The target is the lysozyme inhibitor LprI-like N-terminal domain-containing protein from Methylophaga.

Target sequence: MRAIGFFLLFVSSQLMADDKCPDADNTYEIGVCLAEQLEQHEVELQHYLAEALARYKENELIVESIEKAQQSWLVYRLDQCSSIYDIWRDGTIRSIMGLGCSIRMTQLRTHQIWHSYLTYMDSTPPLLPEPKIDTK

Starting nanobody, numbered sequentially along the chain: QVQLVESGGGMVQPGGSLRLSCAASGFTINKYGMSWVRRAPGKGPEWVSYIYEYTDKTLYADSVKGRFTISRDNAKNTLYLQMNSLKPEDTALYYCARTYGFPDIILYWGQGTQVTVSS

Folding the sequences together gives this model.
Amino acid sequence: MRAIGFFLLFVSSQLMADDKCPDADNTYEIGVCLAEQLEQHEVELQHYLAEALARYKENELIVESIEKAQQSWLVYRLDQCSSIYDIWRDGTIRSIMGLGCSIRMTQLRTHQIWHSYLTYMDSTPPLLPEPKIDTK
Amino acid sequence: QVQLVESGGGMVQPGGSLRLSCAASGFTINKYGMSWVRRAPGKGPEWVSYIYEYTDKTLYADSVKGRFTISRDNAKNTLYLQMNSLKPEDTALYYCARTYGFPDIILYWGQGTQVTVSS
Repeated sequence: MRAIGFFLLFVSSQLMADDKCPDADNTYEIGVCLAEQLEQHEVELQHYLAEALARYKENELIVESIEKAQQSWLVYRLDQCSSIYDIWRDGTIRSIMGLGCSIRMTQLRTHQIWHSYLTYMDSTPPLLPEPKIDTK
Repeated sequence: QVQLVESGGGMVQPGGSLRLSCAASGFTINKYGMSWVRRAPGKGPEWVSYIYEYTDKTLYADSVKGRFTISRDNAKNTLYLQMNSLKPEDTALYYCARTYGFPDIILYWGQGTQVTVSS
């Protein structure tokens, strides 16, 4: 019973969409707004990725490995979020659910890039601030 | 600011070829996923092809696989669609679009270029 209550709270996507897209009046406008937000999150990811590549620029093997991981992640993000889109294929909110998936995965990836490449094993400050992510 | 301008459409006989171009301005084309989408008379939009950001990886609708090739020239900031072995059912208005893989939401699109395949 407790797990069911928490599950229902996390599935309430209308409230989350309203917080992020206050000026949108319909599902299409919410979708456009979320696509614009995804663009902003991708700009942040590119910034962190560029710094990671710059840190290791003298070692082609490392740079190539980071780039291969990013390419694989891009394919995975589309496949994962397309599966969410497909679950909702009969509803007007399918693009909202797919874009919400993409936004969340992009925030998590930026944090993973930061943690993997832009920190140190010792107390040296990170090369960039820890990026914010939603904990939901 | 962001603009996409398609060109290269026209009339061709079945089995013919065309190359569509999409000149992009206001953004770097390599940094975004790009699509070709078409709208046939009396039908809704149909996704045709996609090219991933930062890579040469591509996706195609089953109806065009083996006949159409999406590509880009980063130096010219231009997206292309090479269309070979054209069929009458390929007749449509073709749009290039900056997308995130979801054809229902088009963030930026051009005016479209008409392709007509007829005897």

Every structure described here, and every gain or loss in binding, is a computational estimate rather than a measurement.

## Variant 1: positions 52, 54 and 104

Y52->R/Y54->R/D104->N was predicted to diminish binding relative to the starting nanobody, which remained the baseline. Two CDR2 aromatics became arginines and CDR3 lost an acid, making the loops considerably more positive. Neither nanobody could be placed reliably on the target, so no particular contact accounted for the difference.

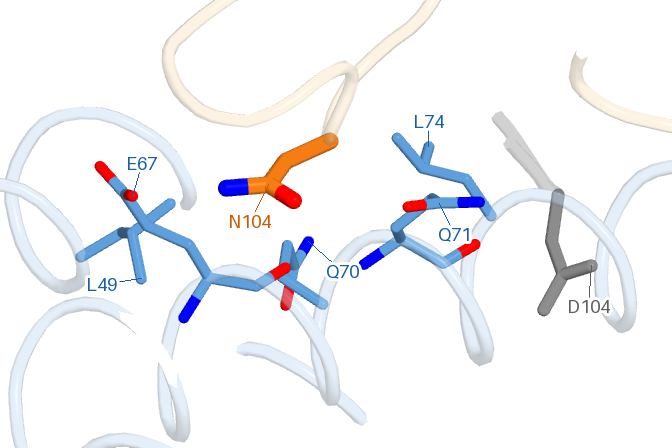
D104->N near target E67, Q70 and Q71, with the old binder laid onto the new pose, the old side chain gray, the new one orange and target residues blue. In every panel, a dashed line is a polar contact in that particular model; the text goes by what most predictions agree on, which may be fewer bonds.

## Variant 2: positions 52, 104 and 105

The combination Y52->F/D104->G/I105->T was predicted to be damaging. It removed a hydroxyl from CDR2, and a charge and some hydrophobic bulk from CDR3. With the binding mode unresolved, the cost could not be assigned to any one of these.

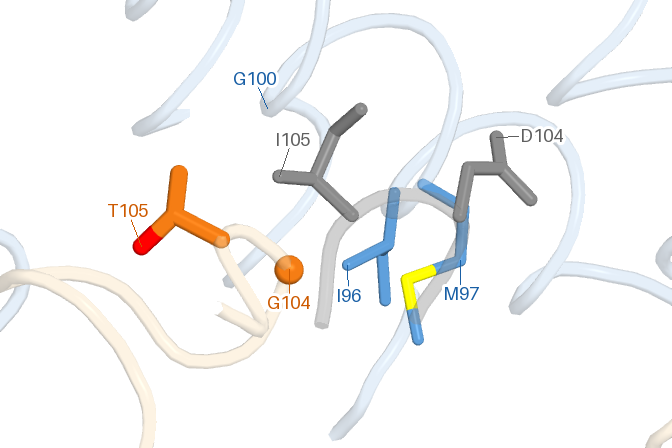
I105->T and D104->G near target I96, M97 and G100, with the old binder laid onto the new pose.

## Variant 3: positions 55 and 104

Predicted binding diminished with T55->N/D104->G. Asparagine kept the CDR2 position polar, while glycine removed a CDR3 carboxylate and may have loosened the loop. The placement was too uncertain to test that reading.

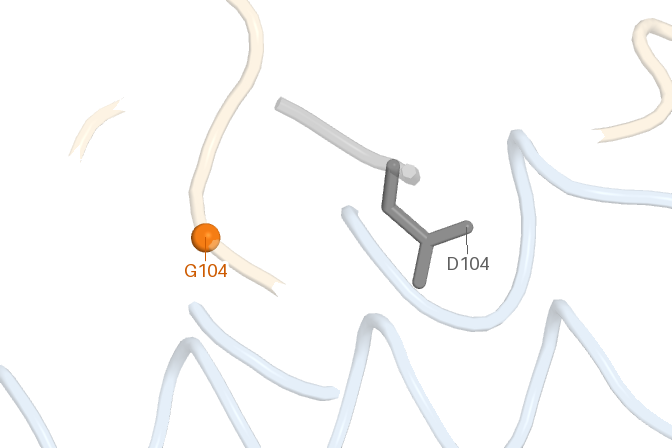
D104->G, with the old binder laid onto the new pose and no target residue close enough to draw.

## Variant 4: positions 101 and 104

G101->L/D104->G, both in CDR3, came out as damaging in the prediction. The pair effectively moved a glycine along the loop and traded an acid for a hydrophobe. That could alter how the loop bends, but no dependable complex emerged to show it.

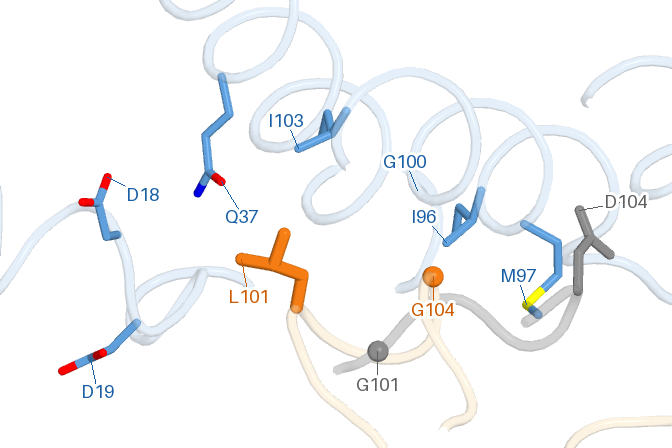
D104->G and G101->L near target Q37, I96, M97 and I103, with the old binder laid onto the new pose.

## Variant 5: positions 57 and 106

Together, K57->R/I106->P were expected to diminish binding. Arginine preserved the positive charge in CDR2, whereas proline constrained the CDR3 backbone and removed an amide hydrogen. The orientation on the target remained unsettled, leaving the cause open.

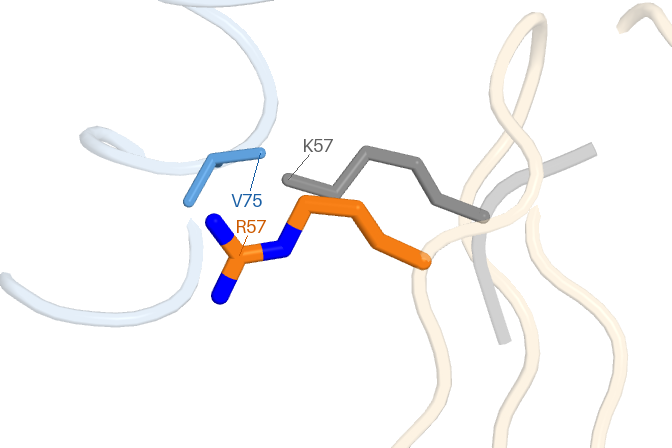
K57->R beside target V75.

## Variant 6: positions 104 and 105

The neighbouring changes D104->E/I105->Y were predicted to be damaging. Both enlarged CDR3 side chains, lengthening the acid and replacing a branched aliphatic group with a phenol ring. There were no trustworthy contacts to explain the result.

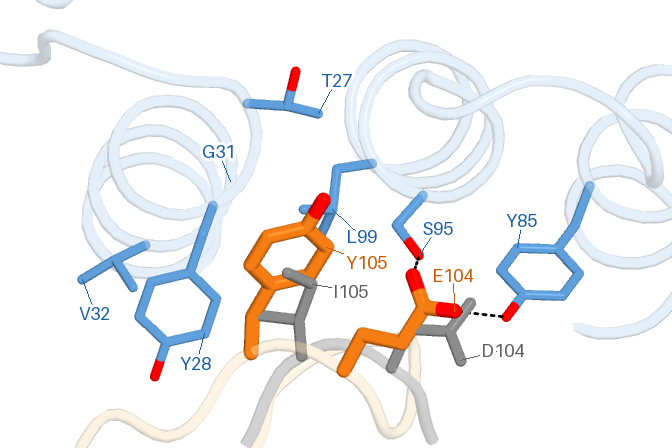
I105->Y and D104->E among target Y28, G31, V32, Y85 and S95.

## Variant 7: positions 52, 100 and 106

With Y52->F/Y100->F/I106->W, computed binding diminished, and the starting nanobody stayed the baseline. CDR2 and CDR3 each lost a hydroxyl, and CDR3 gained a large indole. This extra nonpolar surface did not produce a well-defined complex.

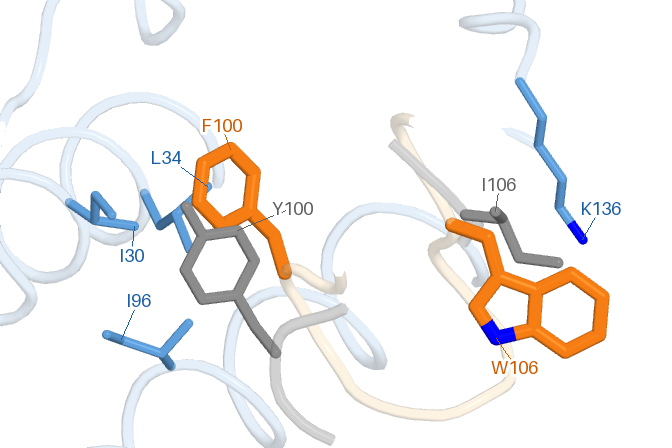
Y100->F and I106->W near target I30, L34 and I96, with the old binder laid onto the new pose.

## Variant 8: positions 57 and 100

K57->R/Y100->N was predicted to boost binding and became the baseline. The nanobody now had a credible position against the target's helices, with its R57 resting on target V75 and its N100 on target L99.

Arginine offers a broad surface to a hydrophobic neighbour, and asparagine may have fitted where tyrosine was too bulky. Neither change was tested alone, however, and R57 had already appeared alongside P106 without a net benefit.

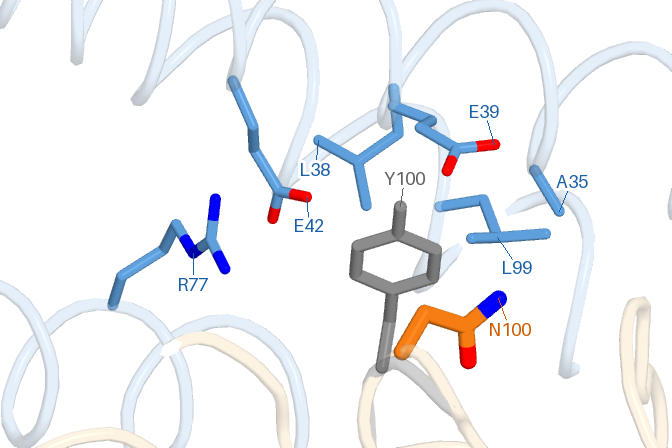
Y100->N among target A35, L38, E39, E42 and L99.

## Variant 9: positions 52 and 104

Y52->M/D104->Q was predicted to be severely damaging. In the baseline, the binder's Y52 lay against target V75 and L78, while its D104 formed a salt bridge with target R94 and hydrogen bonds to target Y85 and S95.

The variant lost its defined placement. Glutamine can hydrogen-bond but cannot supply the charge that complements arginine, and methionine lacks tyrosine's rigid face, so either change could have contributed.

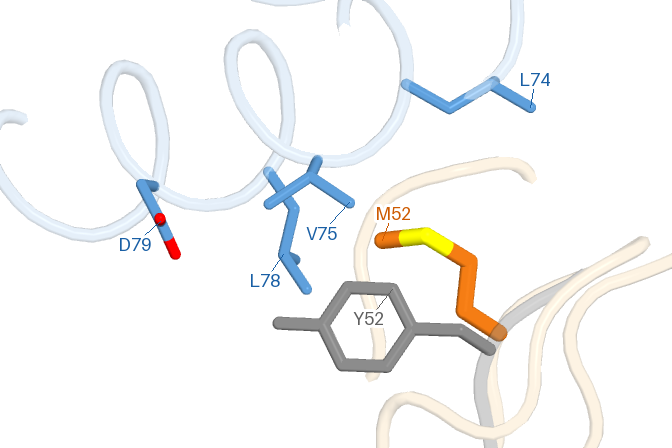
Y52->M beside target L74, V75, L78 and D79.

## Variant 10: positions 32, 100 and 107

The prediction for Y32->R/N100->M/L107->R was diminished binding. The binder's Y32, in CDR1, had made no persistent contact, but its N100 had met target L99, and its L107 had covered target V32, A35 and E36.

No reliable complex remained. Putting a charge against the valine and alanine was a plausible liability, though the other two changes could not be excluded.

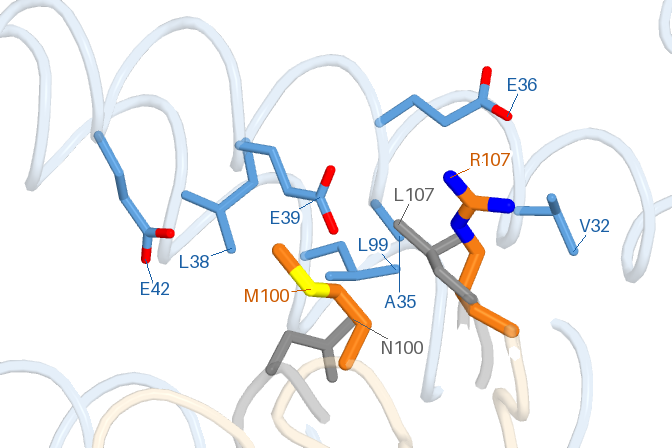
L107->R and N100->M near target V32, A35, E36 and L99.

## Variant 11: positions 30, 31 and 100

N30->S/K31->Q/N100->K was predicted to boost binding greatly, and all three changes were carried forward. Where the binder's N100 had touched target L99, K100 lay along target A35, L38 and E39 and formed a salt bridge with target E42. Lysine seemed well suited, having a slender hydrocarbon stem for the helix surface and a terminal charge for the acid.

In CDR1, position 30 still had no lasting contact, and Q31 only grazed target E42, where K31 had had no steady partner. Elsewhere, binder Y32 gained contact with target E39, and binder Y54 settled against target E42 with a hydrogen bond. Binder E53 lost its contact with target L74 and its salt bridge to target R77, and binder L107 left target E36. These contacts pointed to K100, although its effect was not isolated.

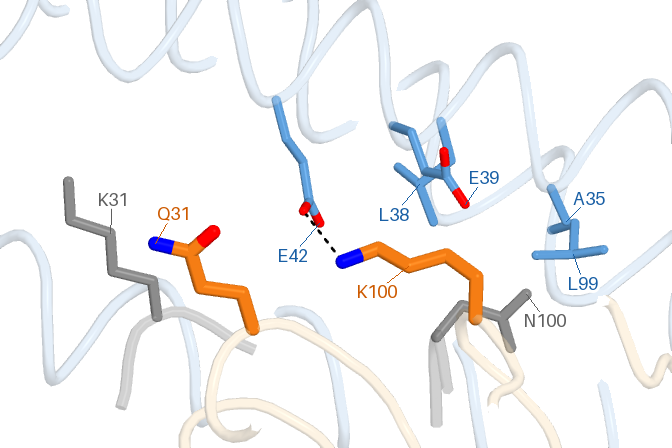
N100->K and K31->Q with target A35, L38, E39 and E42.

## Variant 12: positions 52, 54 and 57

In CDR2, Y52->F/Y54->F/R57->K was predicted to be damaging. Most contacts survived: F52 still met target L78, and K57 kept both that leucine and the salt bridge to target D79. The binder's F54 stayed against target E42 and L74 and retained its backbone hydrogen bond to target Q71.

What disappeared was the hydrogen bond from the Y54 hydroxyl to target E42. That was the likeliest cost, though subtler effects of the other changes remained possible.

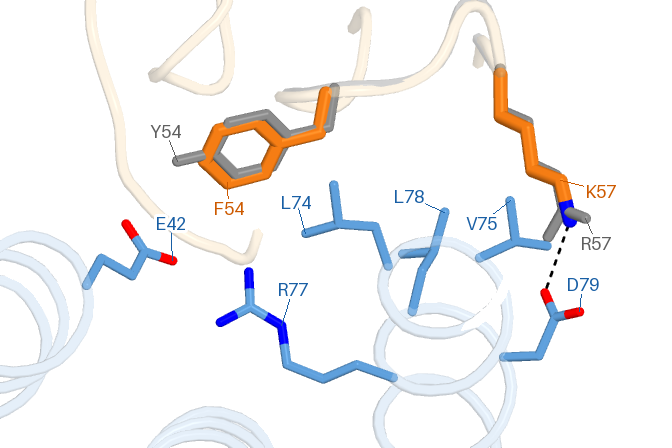
Y54->F and R57->K with target E42, L74, L78 and D79.

## Variant 13: positions 54 and 100

Modelled binding diminished sharply with Y54->F/K100->F, and the complex was no longer well defined. Both original side chains had engaged target E42, one by a hydrogen bond and the other by a salt bridge. Phenylalanine can do neither, so the carboxylate probably faced nonpolar rings in place of its polar partners.

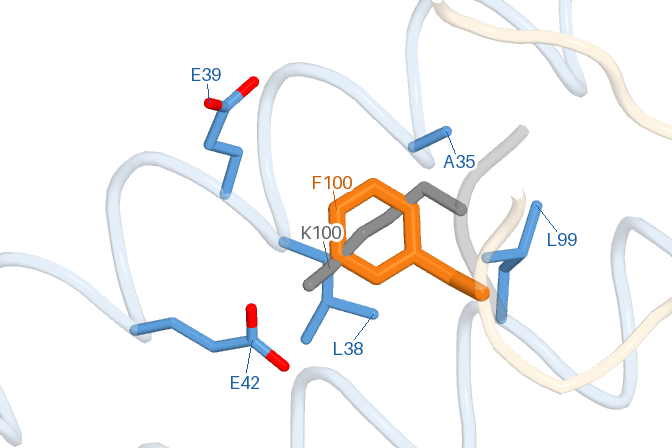
K100->F among target A35, L38, E39 and E42.

## Variant 14: positions 105 and 106

I105->D/I106->T was predicted to be highly damaging. The binder's I105 had nestled among target Y28, G31, V32 and S95, while its I106 made a backbone hydrogen bond to target Y28.

The variant could not be positioned with confidence. Burying aspartate in that largely nonpolar patch would be costly, whereas threonine could in principle keep a backbone bond, so position 105 was the stronger suspect.

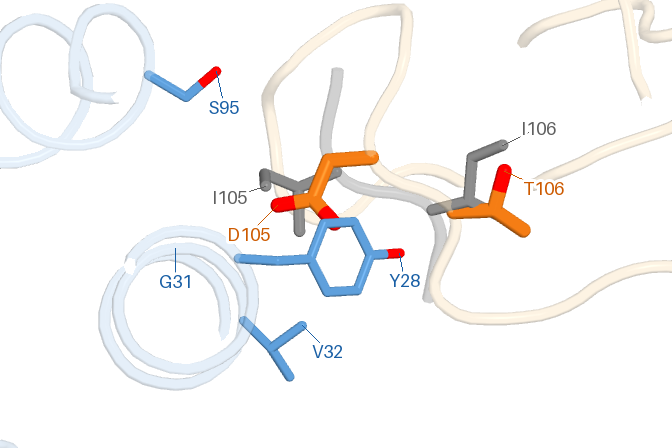
I105->D and I106->T near target Y28, G31, V32 and S95, with the variant laid onto the earlier design's pose.

## Variant 15: positions 57, 100 and 106

R57->G/K100->H/I106->V was expected to diminish binding substantially, and it left the docking uncertain. Glycine removed the side chain that had rested on target L78 and paired with target D79. Histidine, shorter than lysine and mostly neutral, was probably a poor partner for target E42. Valine could still offer its backbone to target Y28, so the two salt bridges were the more plausible losses.

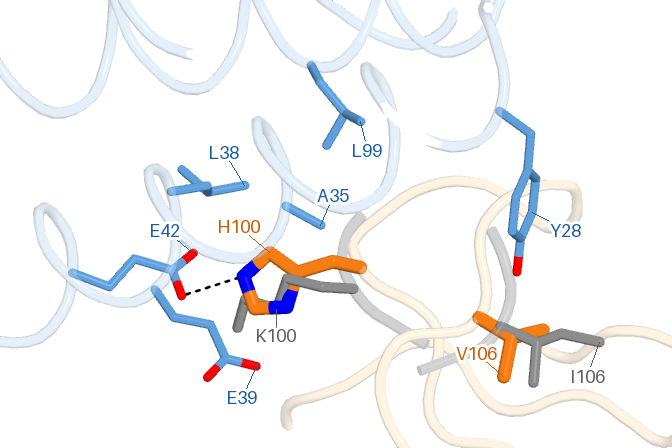
K100->H and I106->V with target Y28, A35, E39 and E42.

## Variant 16: positions 55 and 99

T55->I/T99->N was predicted to be advantageous and became the baseline. The binder's T55 had only brushed target V75 and L78, whereas I55 sat against both and reached target L74. Replacing a hydroxyl with more hydrocarbon plausibly suited this hydrophobic helix face.

Position 99 in CDR3 made no steady target contact before or after, although an effect on loop shape was possible. The gain came despite losing the backbone hydrogen bond between binder Y54 and target Q71.

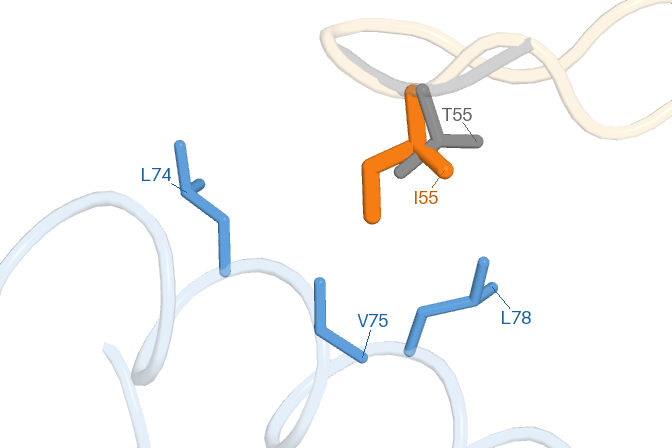
T55->I beside target L74, V75 and L78.

## Variant 17: positions 52 and 100

For Y52->F/K100->Y, the predicted effect was severely damaging, and no convincing placement remained. The binder's Y52 had leaned on target L78, a contact that phenylalanine preserved in variant 12. Suspicion therefore fell on tyrosine at 100, which gave up the salt bridge to target E42 and put a bulky ring where lysine had run along target A35, L38 and E39.

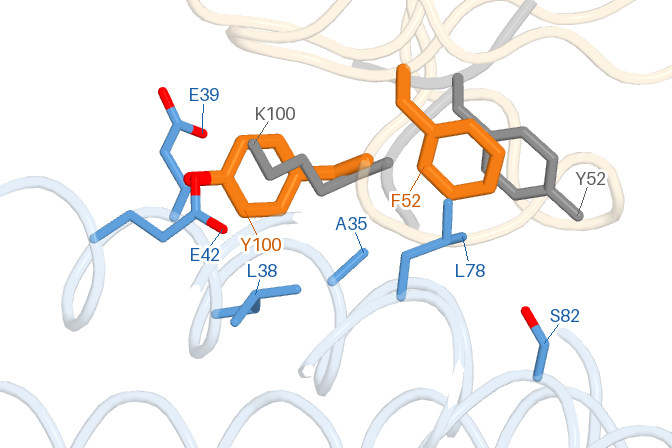
K100->Y and Y52->F with target A35, L38, E39, E42 and L78.

## What the predictions favor

The best design was variant 16, predicted to bind far better than the start and carrying N30->S/K31->Q/T55->I/K57->R/T99->N/Y100->K.

Final sequence: QVQLVESGGGMVQPGGSLRLSCAASGFTISQYGMSWVRRAPGKGPEWVSYIYEYIDRTLYADSVKGRFTISRDNAKNTLYLQMNSLKPEDTALYYCARNKGFPDIILYWGQGTQVTVSS

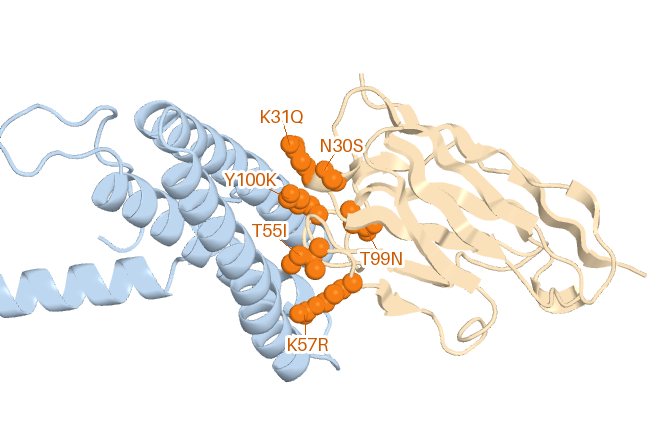
The final complex, with the target pale blue, the binder pale orange and side chains that differ from the start as orange spheres.

The predictions favor a binder that covers the hydrophobic faces of the target's helices and pairs with the charges beside them. In CDR3, that means lysine at 100 for target E42, arginine at 98 for target E39, and aspartate at 104 for target R94 and Y85. Aliphatic side chains at 105 and 107 cover the region around target V32. The binder's F102, never varied, supplies an aromatic ring against target C81, S82, Y85, G98 and L99.

In CDR2, the favored arrangement puts tyrosine at 52 and isoleucine at 55 on the patch around target L78. Tyrosine at 54 offers its hydroxyl to target E42, and a long basic side chain at 57 reaches target D79. The binder's E53 remains near the like-charged target E42, a possible liability that went untested.

The predictions argue against removing the polar partners of target E42, placing a ring at binder position 100, neutralizing binder D104, or putting charges at binder positions 105 and 107. Because every variant combined changes, these preferences for individual positions remain inferences.